Target, a peptidase A2 domain-containing protein from the Microgenomates group: MTVFLPEVFPYQKLRGDFYPIVSAFVNLRADQPKTKTWALVDSGASISIFRPEIAVQLGIKIERGKPIDLEGVGGSIKGYIHELNLQISHKTIKCSVVFSKNYNVSVNLLGRAGFFESFLITFNEPKKQLTLL

Starting binder: QDEDFESDEEFRRYFEEVVEKFFKNDDKEADAYEFFEGLLFDQLAMDFYYFLLRKAGGRPFRATKKELKELLEEFLAEREAQ

The predicted pose of the binder on its target:
Amino acid sequence: MTVFLPEVFPYQKLRGDFYPIVSAFVNLRADQPKTKTWALVDSGASISIFRPEIAVQLGIKIERGKPIDLEGVGGSIKGYIHELNLQISHKTIKCSVVFSKNYNVSVNLLGRAGFFESFLITFNEPKKQLTLL
Amino acid sequence: QDEDFESDEEFRRYFEEVVEKFFKNDDKEADAYEFFEGLLFDQLAMDFYYFLLRKAGGRPFRATKKELKELLEEFLAEREAQ
């Protein structure tokens, strides 16, 4: 039986503060080369949302996904849900990710649906470390 | 800790330092992700990464030191035009 140890991710500095940002590797099909990116692990997000440039790299036509309205501080934007293979550390999961042509925030978000359900996540704020099991 | 860039000029100077250390010669190529790993994690650096992905248009992005410097100037010019 193979047992994976928790992987530790130091927080990344962004705008003078430290955030739980991890490397993420995505593809549509198992045989497709993975597109590499970064995402904030955000328990306040109900669903993951990624930059539209990632959709282009994967060959995704954004508006062919299931429509969803994304609510935020600045108002609502139209997005589209697509299912991706998402690799974090040693584990690959199927995860719903929203793309929107109007999402211009620099950092991607990993939200509760799919992602939080697949990992035991620990935020160690004093050490500025995130662990994923 | 507080290495946020206060201006596009500060980012340009930092970028040029990093790119000289990252590229040993003008013929070496790197993809956008490899180069970004060598930068401080910052909003301008992430914005430049996505600018590079847009220039690649869905194709693998690879560039030499000279090409990256030229793309940085294009990126900064677009920011000033907005």
């Amino acid at each position: 039986m193979t047992v994976f140890l928790p992987e530790v991710f130091p927080y990344q500095k962004l705008r003078g503060d430290f955030y739980p940002i991890v490397s993420a590797f995505v593809n549509l099909r198992a045989d497709q080369p993975k597109t590499k990116t970064w995402a904030l692990v955000d328990s306040g997000a109900s669903i993951s949302i990624f930059r539209p440039e990632i959709a282009v790299q994967l060959g995704i036509k954004i508006e062919r996904g299931k429509p969803i309205d994304l609510e935020g501080v600045g108002g609502s934007i139209k997005g589209y849900i697509h299912e991706l293979n998402l690799q974090i550390s040693h584990k690959t999961i199927k995860c719903s990710v929203v793309f929107s042509k109007n999402y211009n925030v620099s950092v991607n978000l990993l939200g509760r649906a799919g992602f939080f359900e697949s990992f035991l996540i620990t935020f160690n704020e004093p050490k500025k470390q995130l662990t994923l099991l | 800790q507080d290495e946020d860039f206060e201006s596009d000029e500060e980012f340009r100077r930092y970028f040029e330092e990093v790119v000289e250390k990252f590229f040993k010669n003008d013929d070496k190529e790197a993809d956008a992700y490899e180069f970004f790993e060598g930068l401080l994690f910052d909003q301008l650096a992430m914005d430049f990464y996505y600018f590079l992905l847009r220039k690649a248009g869905g194709r693998p992005f690879r560039a030499t030191k000279k090409e990256l410097k030229e793309l940085l100037e294009e990126f900064l010019a677009e920011r000033e035009a907005q």

All structures and binding outcomes below come from prediction, not experiment.

## Mutant 1

The binder bearing Phe41→Tyr, Asp42→Glu, Gln43→Glu and Leu53→Ile is predicted to engage the target less tightly than its parent. The parent is always the best design so far, here the starting binder, and it gives way only to a mutant that improves on it. Binder Phe41, in a loop, lies against target Gln12, Leu14, Ile21 and Trp38. Tyrosine loses Leu14, while binder Met46 loses target Ser106 and Val107. This looser packing may outweigh the new salt bridge from binder Glu43 to target Arg15.

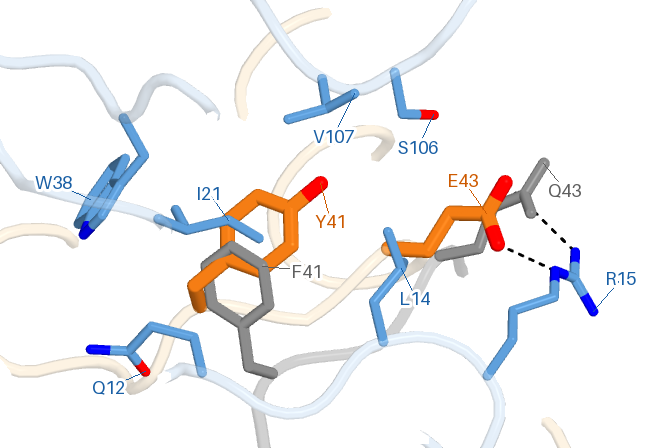
Phe41→Tyr and Gln43→Glu near target Leu14, Arg15, Ile21 and Trp38, with old side chains gray, new ones orange and target residues blue. The close-ups each come from a single predicted structure, whose polar contacts are dashed; a bond that most other predictions lack is treated as absent in the text.

## Mutant 2

Introduced into the binder, Asp2→Ser, Asp4→Gly, Tyr49→Gln and Lys69→Leu lower the predicted affinity. Binder Asp4 hydrogen-bonds to the backbone of target Arg15 and Gly16, and glycine, lacking a side chain, gives up this hold. Binder Gln49 keeps the tyrosine's hydrogen bond to the target Lys36 backbone but not its packing on Trp38.

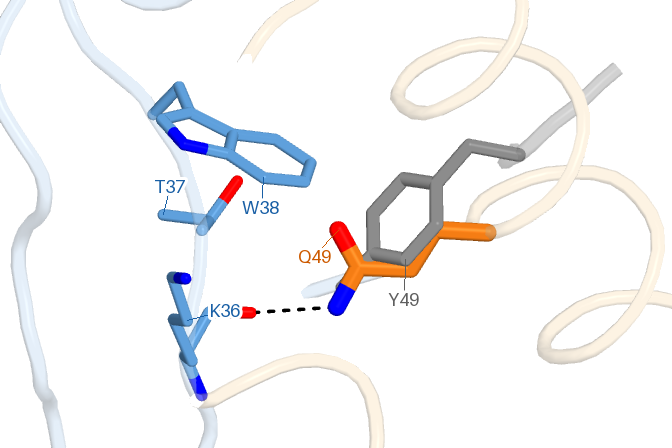
Tyr49→Gln beside target Lys36, Thr37 and Trp38.

## Mutant 3

Against the parent, the mutant with Tyr33→Phe, Phe36→Pro, Tyr50→Trp and Arg54→Lys is computed to be weaker. Binder positions 33 and 36 both leave target Trp38. Binder Trp50 reaches target Ser106 but, lacking the tyrosine hydroxyl, loses the hydrogen bonds to Thr37 and Asn108. Binder Lys54 fails to keep the arginine's salt bridge to target Glu53. Any of these losses could contribute.

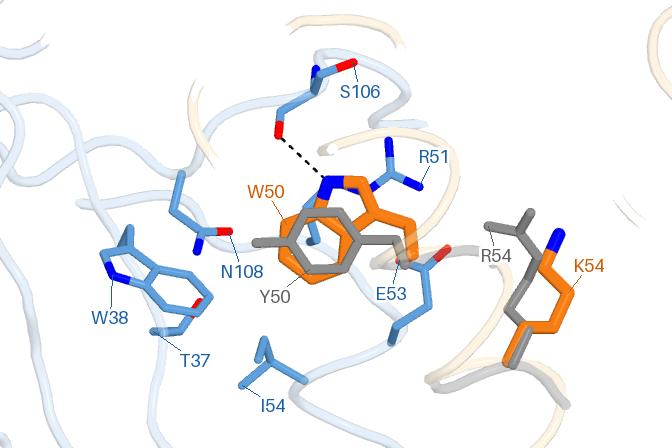
Tyr50→Trp and Arg54→Lys among target Thr37, Arg51, Glu53, Ser106 and Asn108.

## Mutant 4

With Gln1→Met, Gln43→Glu, Leu44→Asn and Tyr49→Gln, the binder is expected to bind much less tightly. No reliable complex emerges, so the new contacts are unknown. Binder Leu44 makes no lasting contact with the target in the parent, but a polar asparagine there might unsettle the binder's own third helix.

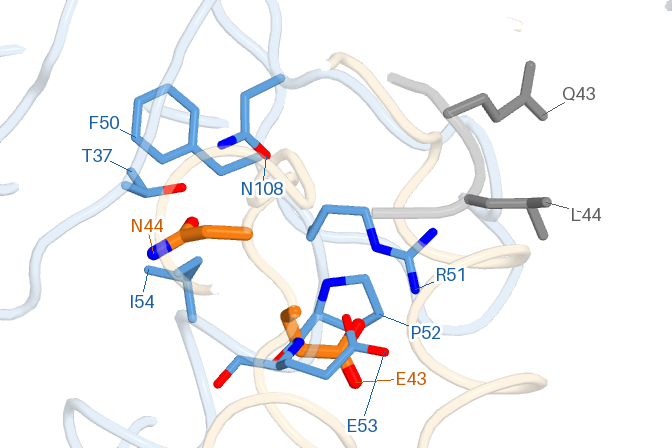
Gln43→Glu and Leu44→Asn, overlaid on the parent's pose, with target Thr37, Arg51, Glu53 and Asn108.

## Mutant 5

The predicted effect of Phe36→Val, Phe41→Arg, Met46→Tyr and Gly58→Leu is to weaken binding sharply, leaving no dependable pose. In the parent, binder Phe41 and Met46 cover a largely nonpolar target patch that includes Leu14, Ile21, Trp38 and Val107. Arginine would bring a charge to this patch, and tyrosine a rigid ring in place of a flexible chain.

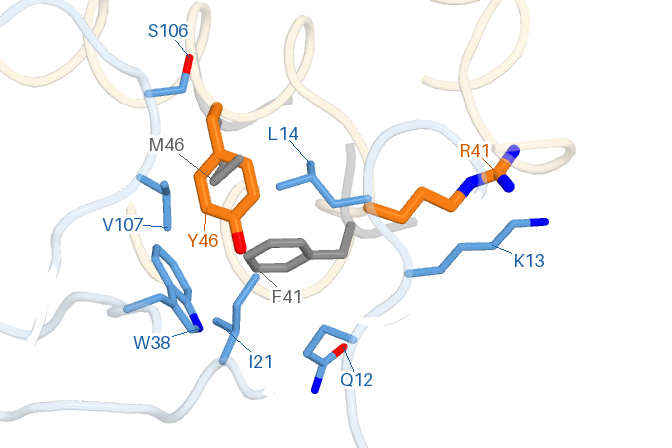
Met46→Tyr and Phe41→Arg, overlaid on the parent's pose, near target Leu14, Ile21, Trp38 and Val107.

## Mutant 6

The binder bearing Glu3→Asn, Phe36→Met, Gln43→Glu and Phe61→Leu is predicted to engage the target more tightly than the parent does. Binder Glu43 turns a hydrogen bond with target Arg15 into a salt bridge and packs against Leu14, which binder Asp4 now also touches. Met36 gives up target Trp38, Asn3 only grazes the target, and Leu61 stays clear.

The charge pair is a plausible source of the gain, but Glu43 also appears in mutants 1 and 4, so it does not ensure one. All four replacements are carried into the new parent.

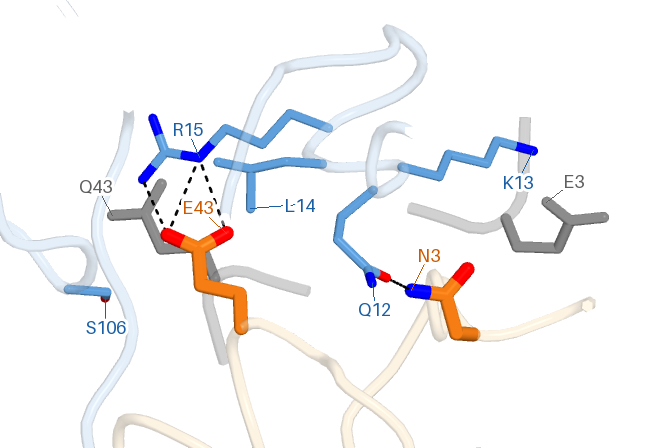
Gln43→Glu and Glu3→Asn near target Gln12, Lys13, Leu14 and Arg15.

## Mutant 7

Introduced together, Asn3→Asp, Asp4→Glu, Glu37→Gly and Glu43→Val severely compromise the predicted affinity. Binder Val43 still touches target Leu14 but cannot pair with Arg15. The longer Glu4 keeps the hydrogen bonds to the target backbone yet slips off Lys13 and Leu14. Binder Gly37 retains its backbone hydrogen bond to target Lys36 and loses the packing. Hydrogen bonds alone seem insufficient to hold these sites.

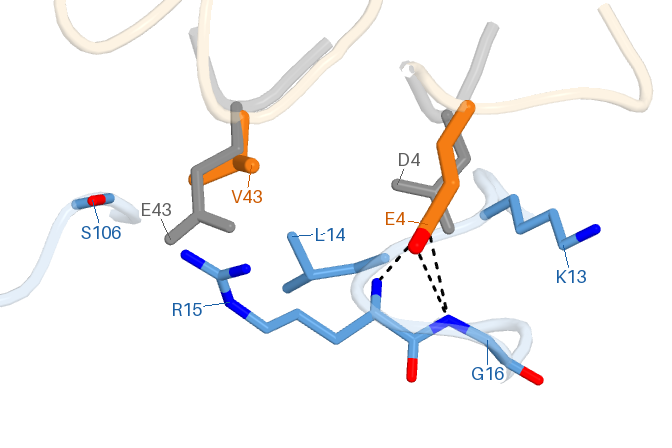
Asp4→Glu and Glu43→Val beside target Lys13, Leu14, Arg15 and Gly16.

## Mutant 8

Compared with the parent, the mutant with Asn3→Trp, Tyr33→Leu, Arg54→Phe and Gly58→Tyr is computed to be far weaker. Its placement on the target is uncertain. Phenylalanine cannot reproduce the salt bridge from binder Arg54 to target Glu53, and large rings at binder positions 3 and 58 may crowd places where the parent only brushes the target.

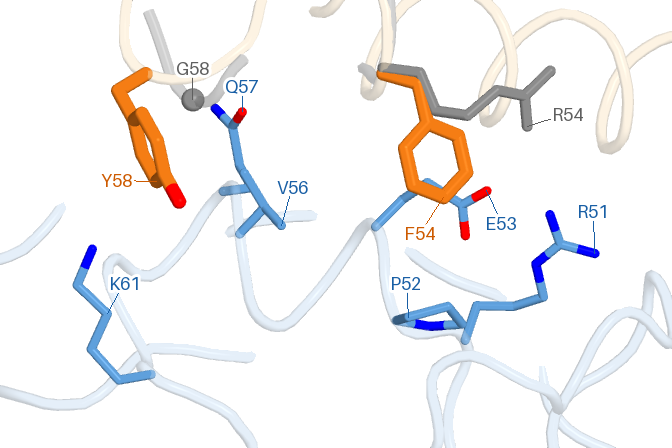
Arg54→Phe and Gly58→Tyr, overlaid on the parent's pose, near target Arg51, Glu53, Val56 and Gln57.

## Mutant 9

With Asn3→Tyr, Asp4→Gln, Met46→Lys and Tyr49→Trp, binding is expected to be much looser, and no credible pose is found. Binder Met46 in this parent rests against target Trp38, Ser106 and Val107. Lysine is similarly long and flexible, but its charge would be costly to bury there. Gln4 also removes a negative charge beside target Lys13 and Arg15.

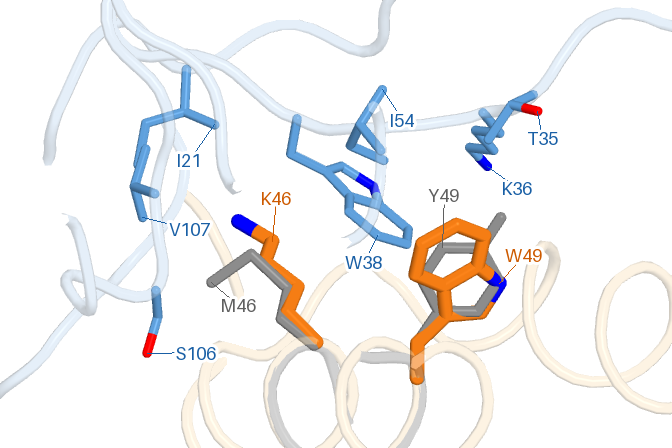
Met46→Lys and Tyr49→Trp, overlaid on the parent's pose, near target Lys36, Trp38, Ser106 and Val107.

## Mutant 10

Phe41→Tyr, Glu43→Ser, Tyr49→Gln and Tyr50→Lys act to weaken predicted binding greatly. The complex is too uncertain to read, but the parent suggests reasons. Serine cannot form the salt bridge to target Arg15, and lysine at binder position 50 would exchange a well-packed ring for a positive charge next to target Arg51.

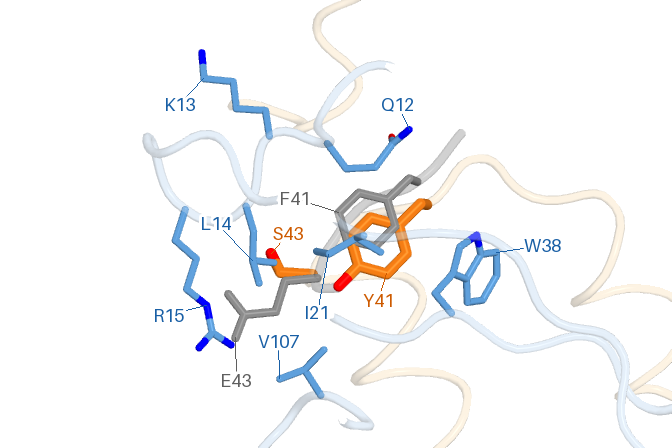
Phe41→Tyr and Glu43→Ser with target Leu14, Arg15, Ile21 and Trp38.

## Mutant 11

The binder bearing Asn3→Gln, Glu37→Tyr, Asp47→Tyr and Leu53→Lys is predicted to engage the target far less tightly than the parent does, with no settled pose. In the parent, binder Glu37 lies against target Lys36, Asp47 hydrogen-bonds to target Ser106, and Leu53 packs on target Glu53 and Gln57. The bulky tyrosines may fit these polar sites poorly, though their effects cannot be separated from the lysine's.

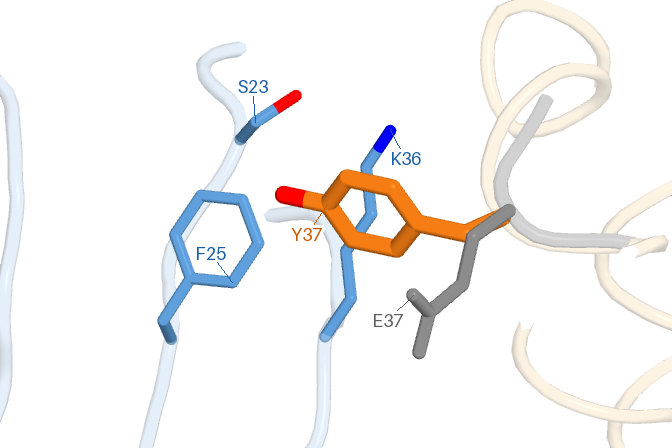
Glu37→Tyr, overlaid on the parent's pose, near target Ser23, Phe25 and Lys36.

## Mutant 12

Introduced into the binder, Asp4→Gly, Glu37→Asn, Tyr49→Gln and Lys69→Leu reduce the computed affinity. Binder Asn37 preserves the glutamate's contacts with target Lys36, and Gln49 still bonds to that residue's backbone while releasing Trp38. Binder Tyr50 loses target Thr37 and Ile54. As in mutant 2, Gly4 abandons the target segment from Lys13 to Gly16, a likely cost.

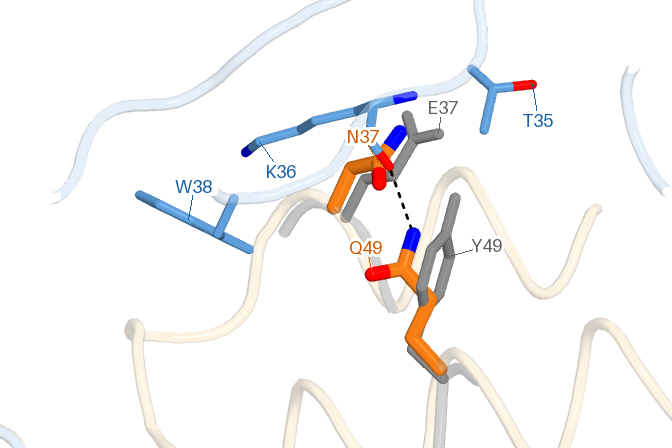
Tyr49→Gln and Glu37→Asn beside target Thr35, Lys36 and Trp38.

## Mutant 13

Relative to the parent, the mutant with Glu37→Gly, Met46→Trp, Tyr50→Leu and Arg54→Phe is predicted to be much weaker. It yields no trustworthy complex. Tryptophan may be too large for the space binder Met46 fills, Leu50 cannot offer tyrosine's hydrogen bond to target Thr37, and Phe54 again removes the charge that pairs with target Glu53.

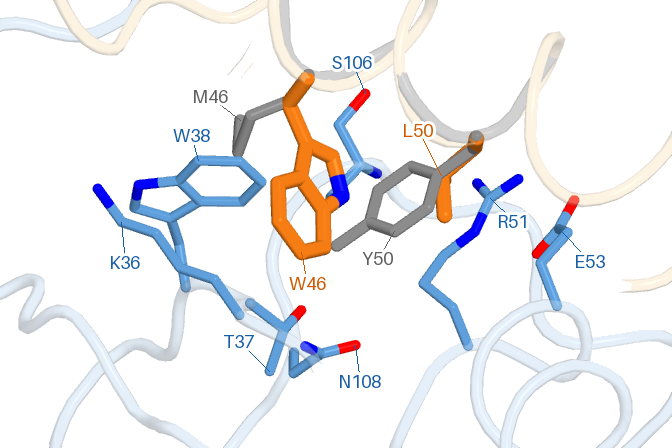
Tyr50→Leu and Met46→Trp, overlaid on the parent's pose, among target Thr37, Trp38, Arg51, Glu53 and Ser106.

## Mutant 14

With Tyr33→Phe, Glu37→Asn, Leu40→Pro and Tyr49→Gln, the binder is expected to bind more tightly. Binder Asn37 and Gln49 maintain the hydrogen bonds to target Lys36, Phe33 makes no lasting contact, and Pro40 just brushes target Trp38. The gains lie at unchanged residues: binder Phe41 adds target Leu14 and Val107, while Tyr50 bonds to target Asn108 and lets go of Thr37 and Ile54.

Proline restricts the backbone and may help seat its neighbor Phe41. Mutant 12 shares Asn37 and Gln49, so the different outcome must involve the other replacements, though no single one is isolated. This mutant, with all four replacements, becomes the parent.

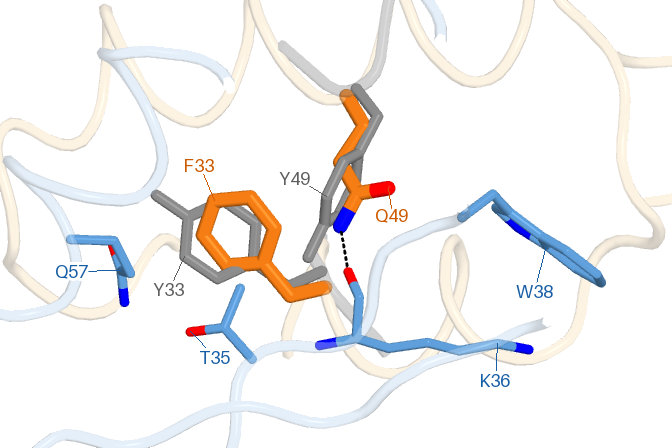
Tyr49→Gln and Tyr33→Phe with target Thr35, Lys36, Trp38 and Gln57.

## Mutant 15

The computed effect of Asp4→Leu, Met46→Tyr, Leu53→Asn and Gly58→Ile is to weaken binding drastically. No convincing pose remains. A leucine side chain cannot make the hydrogen bonds of binder Asp4, and Asn53 offers less nonpolar surface to target Glu53 and Gln57. As in mutant 5, a ring at position 46 may fit poorly against target Val107.

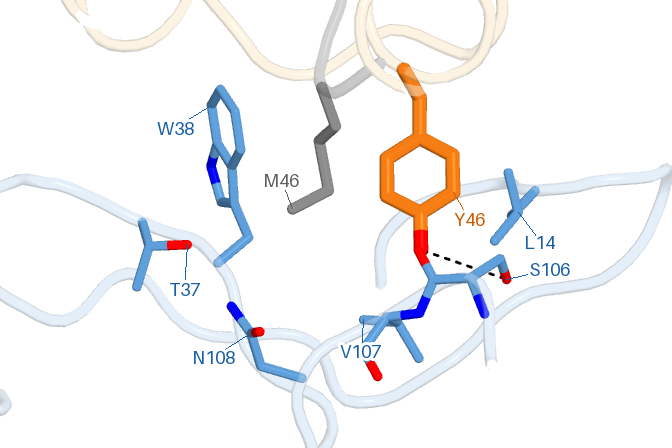
Met46→Tyr near target Leu14, Trp38, Ser106 and Val107.

## Mutant 16

The binder bearing Asp4→Gly, Asn37→Gln, Leu53→Ala and Ala63→Val is predicted to hold the target far less tightly than the parent does. Binder Gln37 keeps its contacts and Val63 has none, but Gly4 again detaches and the short Ala53 no longer reaches target Gln57. Binder Phe41 and Met46 both lose target Val107, suggesting that changes at the edges can loosen the center.

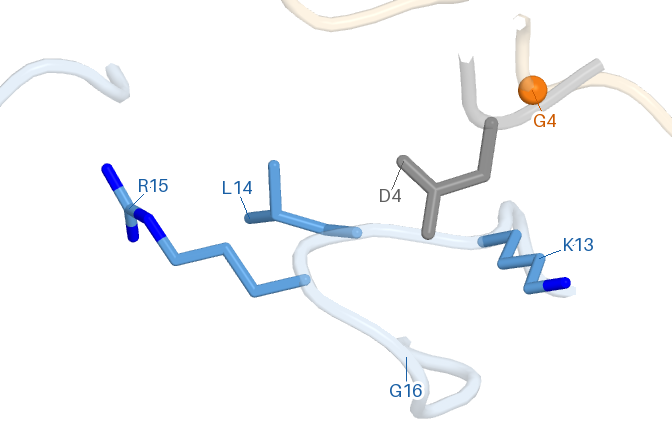
Asp4→Gly beside target Lys13, Leu14, Arg15 and Gly16.

## Mutant 17

Introduced together, Asp4→Glu, Phe41→Tyr, Glu43→Asp and Leu53→His cut the predicted affinity steeply and leave the pose undefined. The first three look conservative. However, exchanging the binder's aspartate and glutamate alters each carboxylate's reach toward target Arg15, and Tyr41 adds a hydroxyl to a nonpolar patch. Geometry may matter here as much as charge.

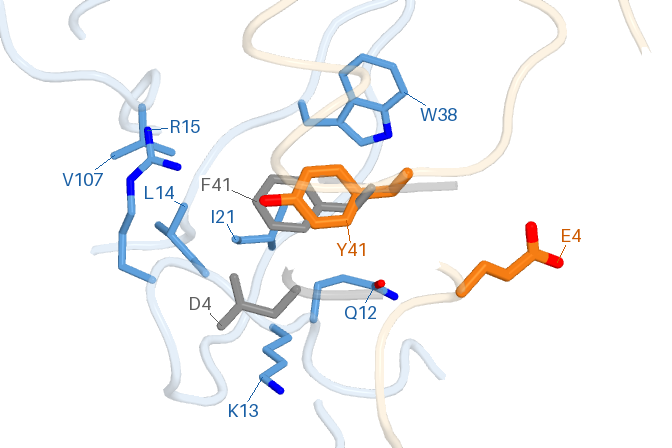
Phe41→Tyr and Asp4→Glu near target Lys13, Leu14, Arg15, Ile21 and Trp38.

## Mutant 18

Against the parent, the mutant with Leu39→Phe, Phe41→Leu, Glu43→Met and Met46→Ile is computed to be far weaker. The smaller binder Leu41 loses target Leu14 and Val107, and the branched Ile46 also misses Val107. Binder Met43 touches target Arg15 without a salt bridge, and Asn37 comes away from target Lys36. Nonpolar character apparently cannot substitute for shape and charge pairing.

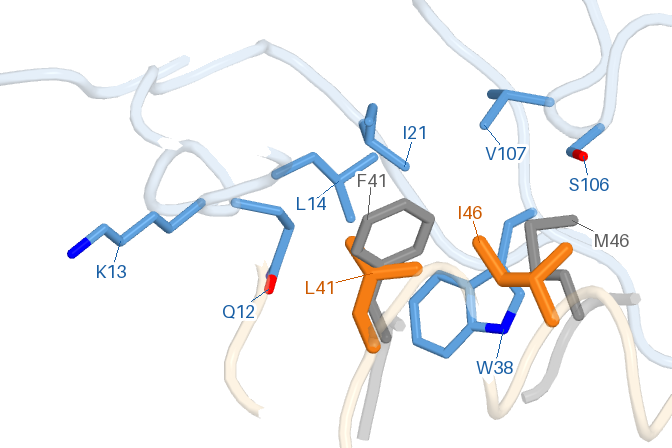
Phe41→Leu and Met46→Ile among target Leu14, Ile21, Trp38 and Val107.

## Mutant 19

With Asp2→Ser, Glu16→Arg, Leu53→Gly and Gly57→Tyr, the binder is expected to bind much less tightly, and it cannot be placed reliably. Serine cannot keep the salt bridge that binder Asp2 makes with target Lys13 in this parent. Gly53 removes the side chain that packs on target Glu53 and Gln57, and may also destabilize the binder's helix.

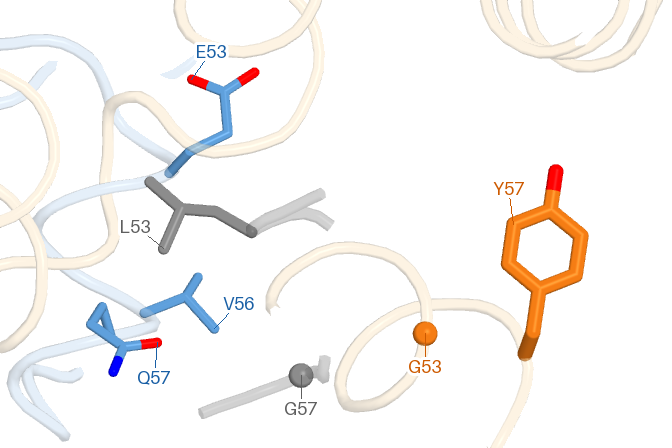
Leu53→Gly and Gly57→Tyr, overlaid on the parent's pose, near target Glu53, Val56 and Gln57.

## The resulting design

The best design is mutant 14, which includes the replacements of mutant 6. It has a confidently modelled interface and is predicted to bind far better than the starting binder.

Final binder: QDNDFESDEEFRRYFEEVVEKFFKNDDKEADAFEFMNGLPFDELAMDFQYFLLRKAGGRPLRATKKELKELLEEFLAEREAQ

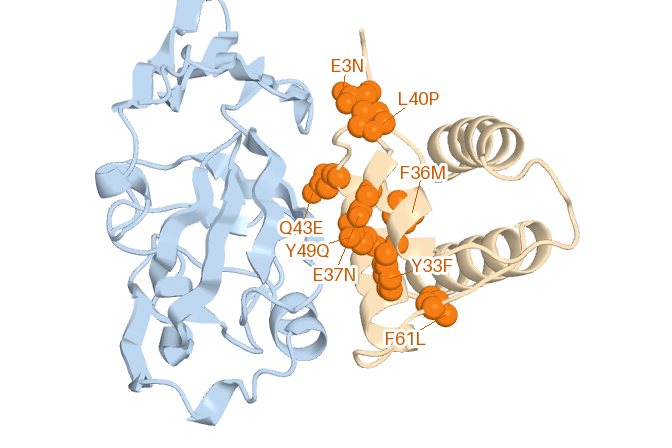
The final complex, with the target pale blue, the binder pale orange and side chains that differ from the start as orange spheres.

## What the target wants

Because replacements always come in groups, each preference is an inference. At the center, the predictions favor binder Phe41 and Met46, an aromatic ring and a flexible nonpolar chain that together cover target Leu14, Ile21, Trp38 and Val107. Beside them they favor acids of the right length: binder Asp4 at the backbone of target Arg15 and Gly16, Glu43 paired with target Arg15, and Asp2 with target Lys13.

Along the binder's third helix, they favor Asp47 for its hydrogen bond to target Ser106, Tyr50 for packing and bonding near target Arg51 and Asn108, Leu53 against target Glu53 and Gln57, and Arg54 paired with target Glu53. Modest polar residues, binder Asn37 and Gln49, suffice at target Lys36, and proline is accommodated at position 40.

The predictions disfavor charge, added bulk or shortened reach at binder positions 41 and 46, loss of the acids at 4 and 43, replacement of Tyr50, Leu53 or Arg54, and large side chains in place of Gly57 or Gly58.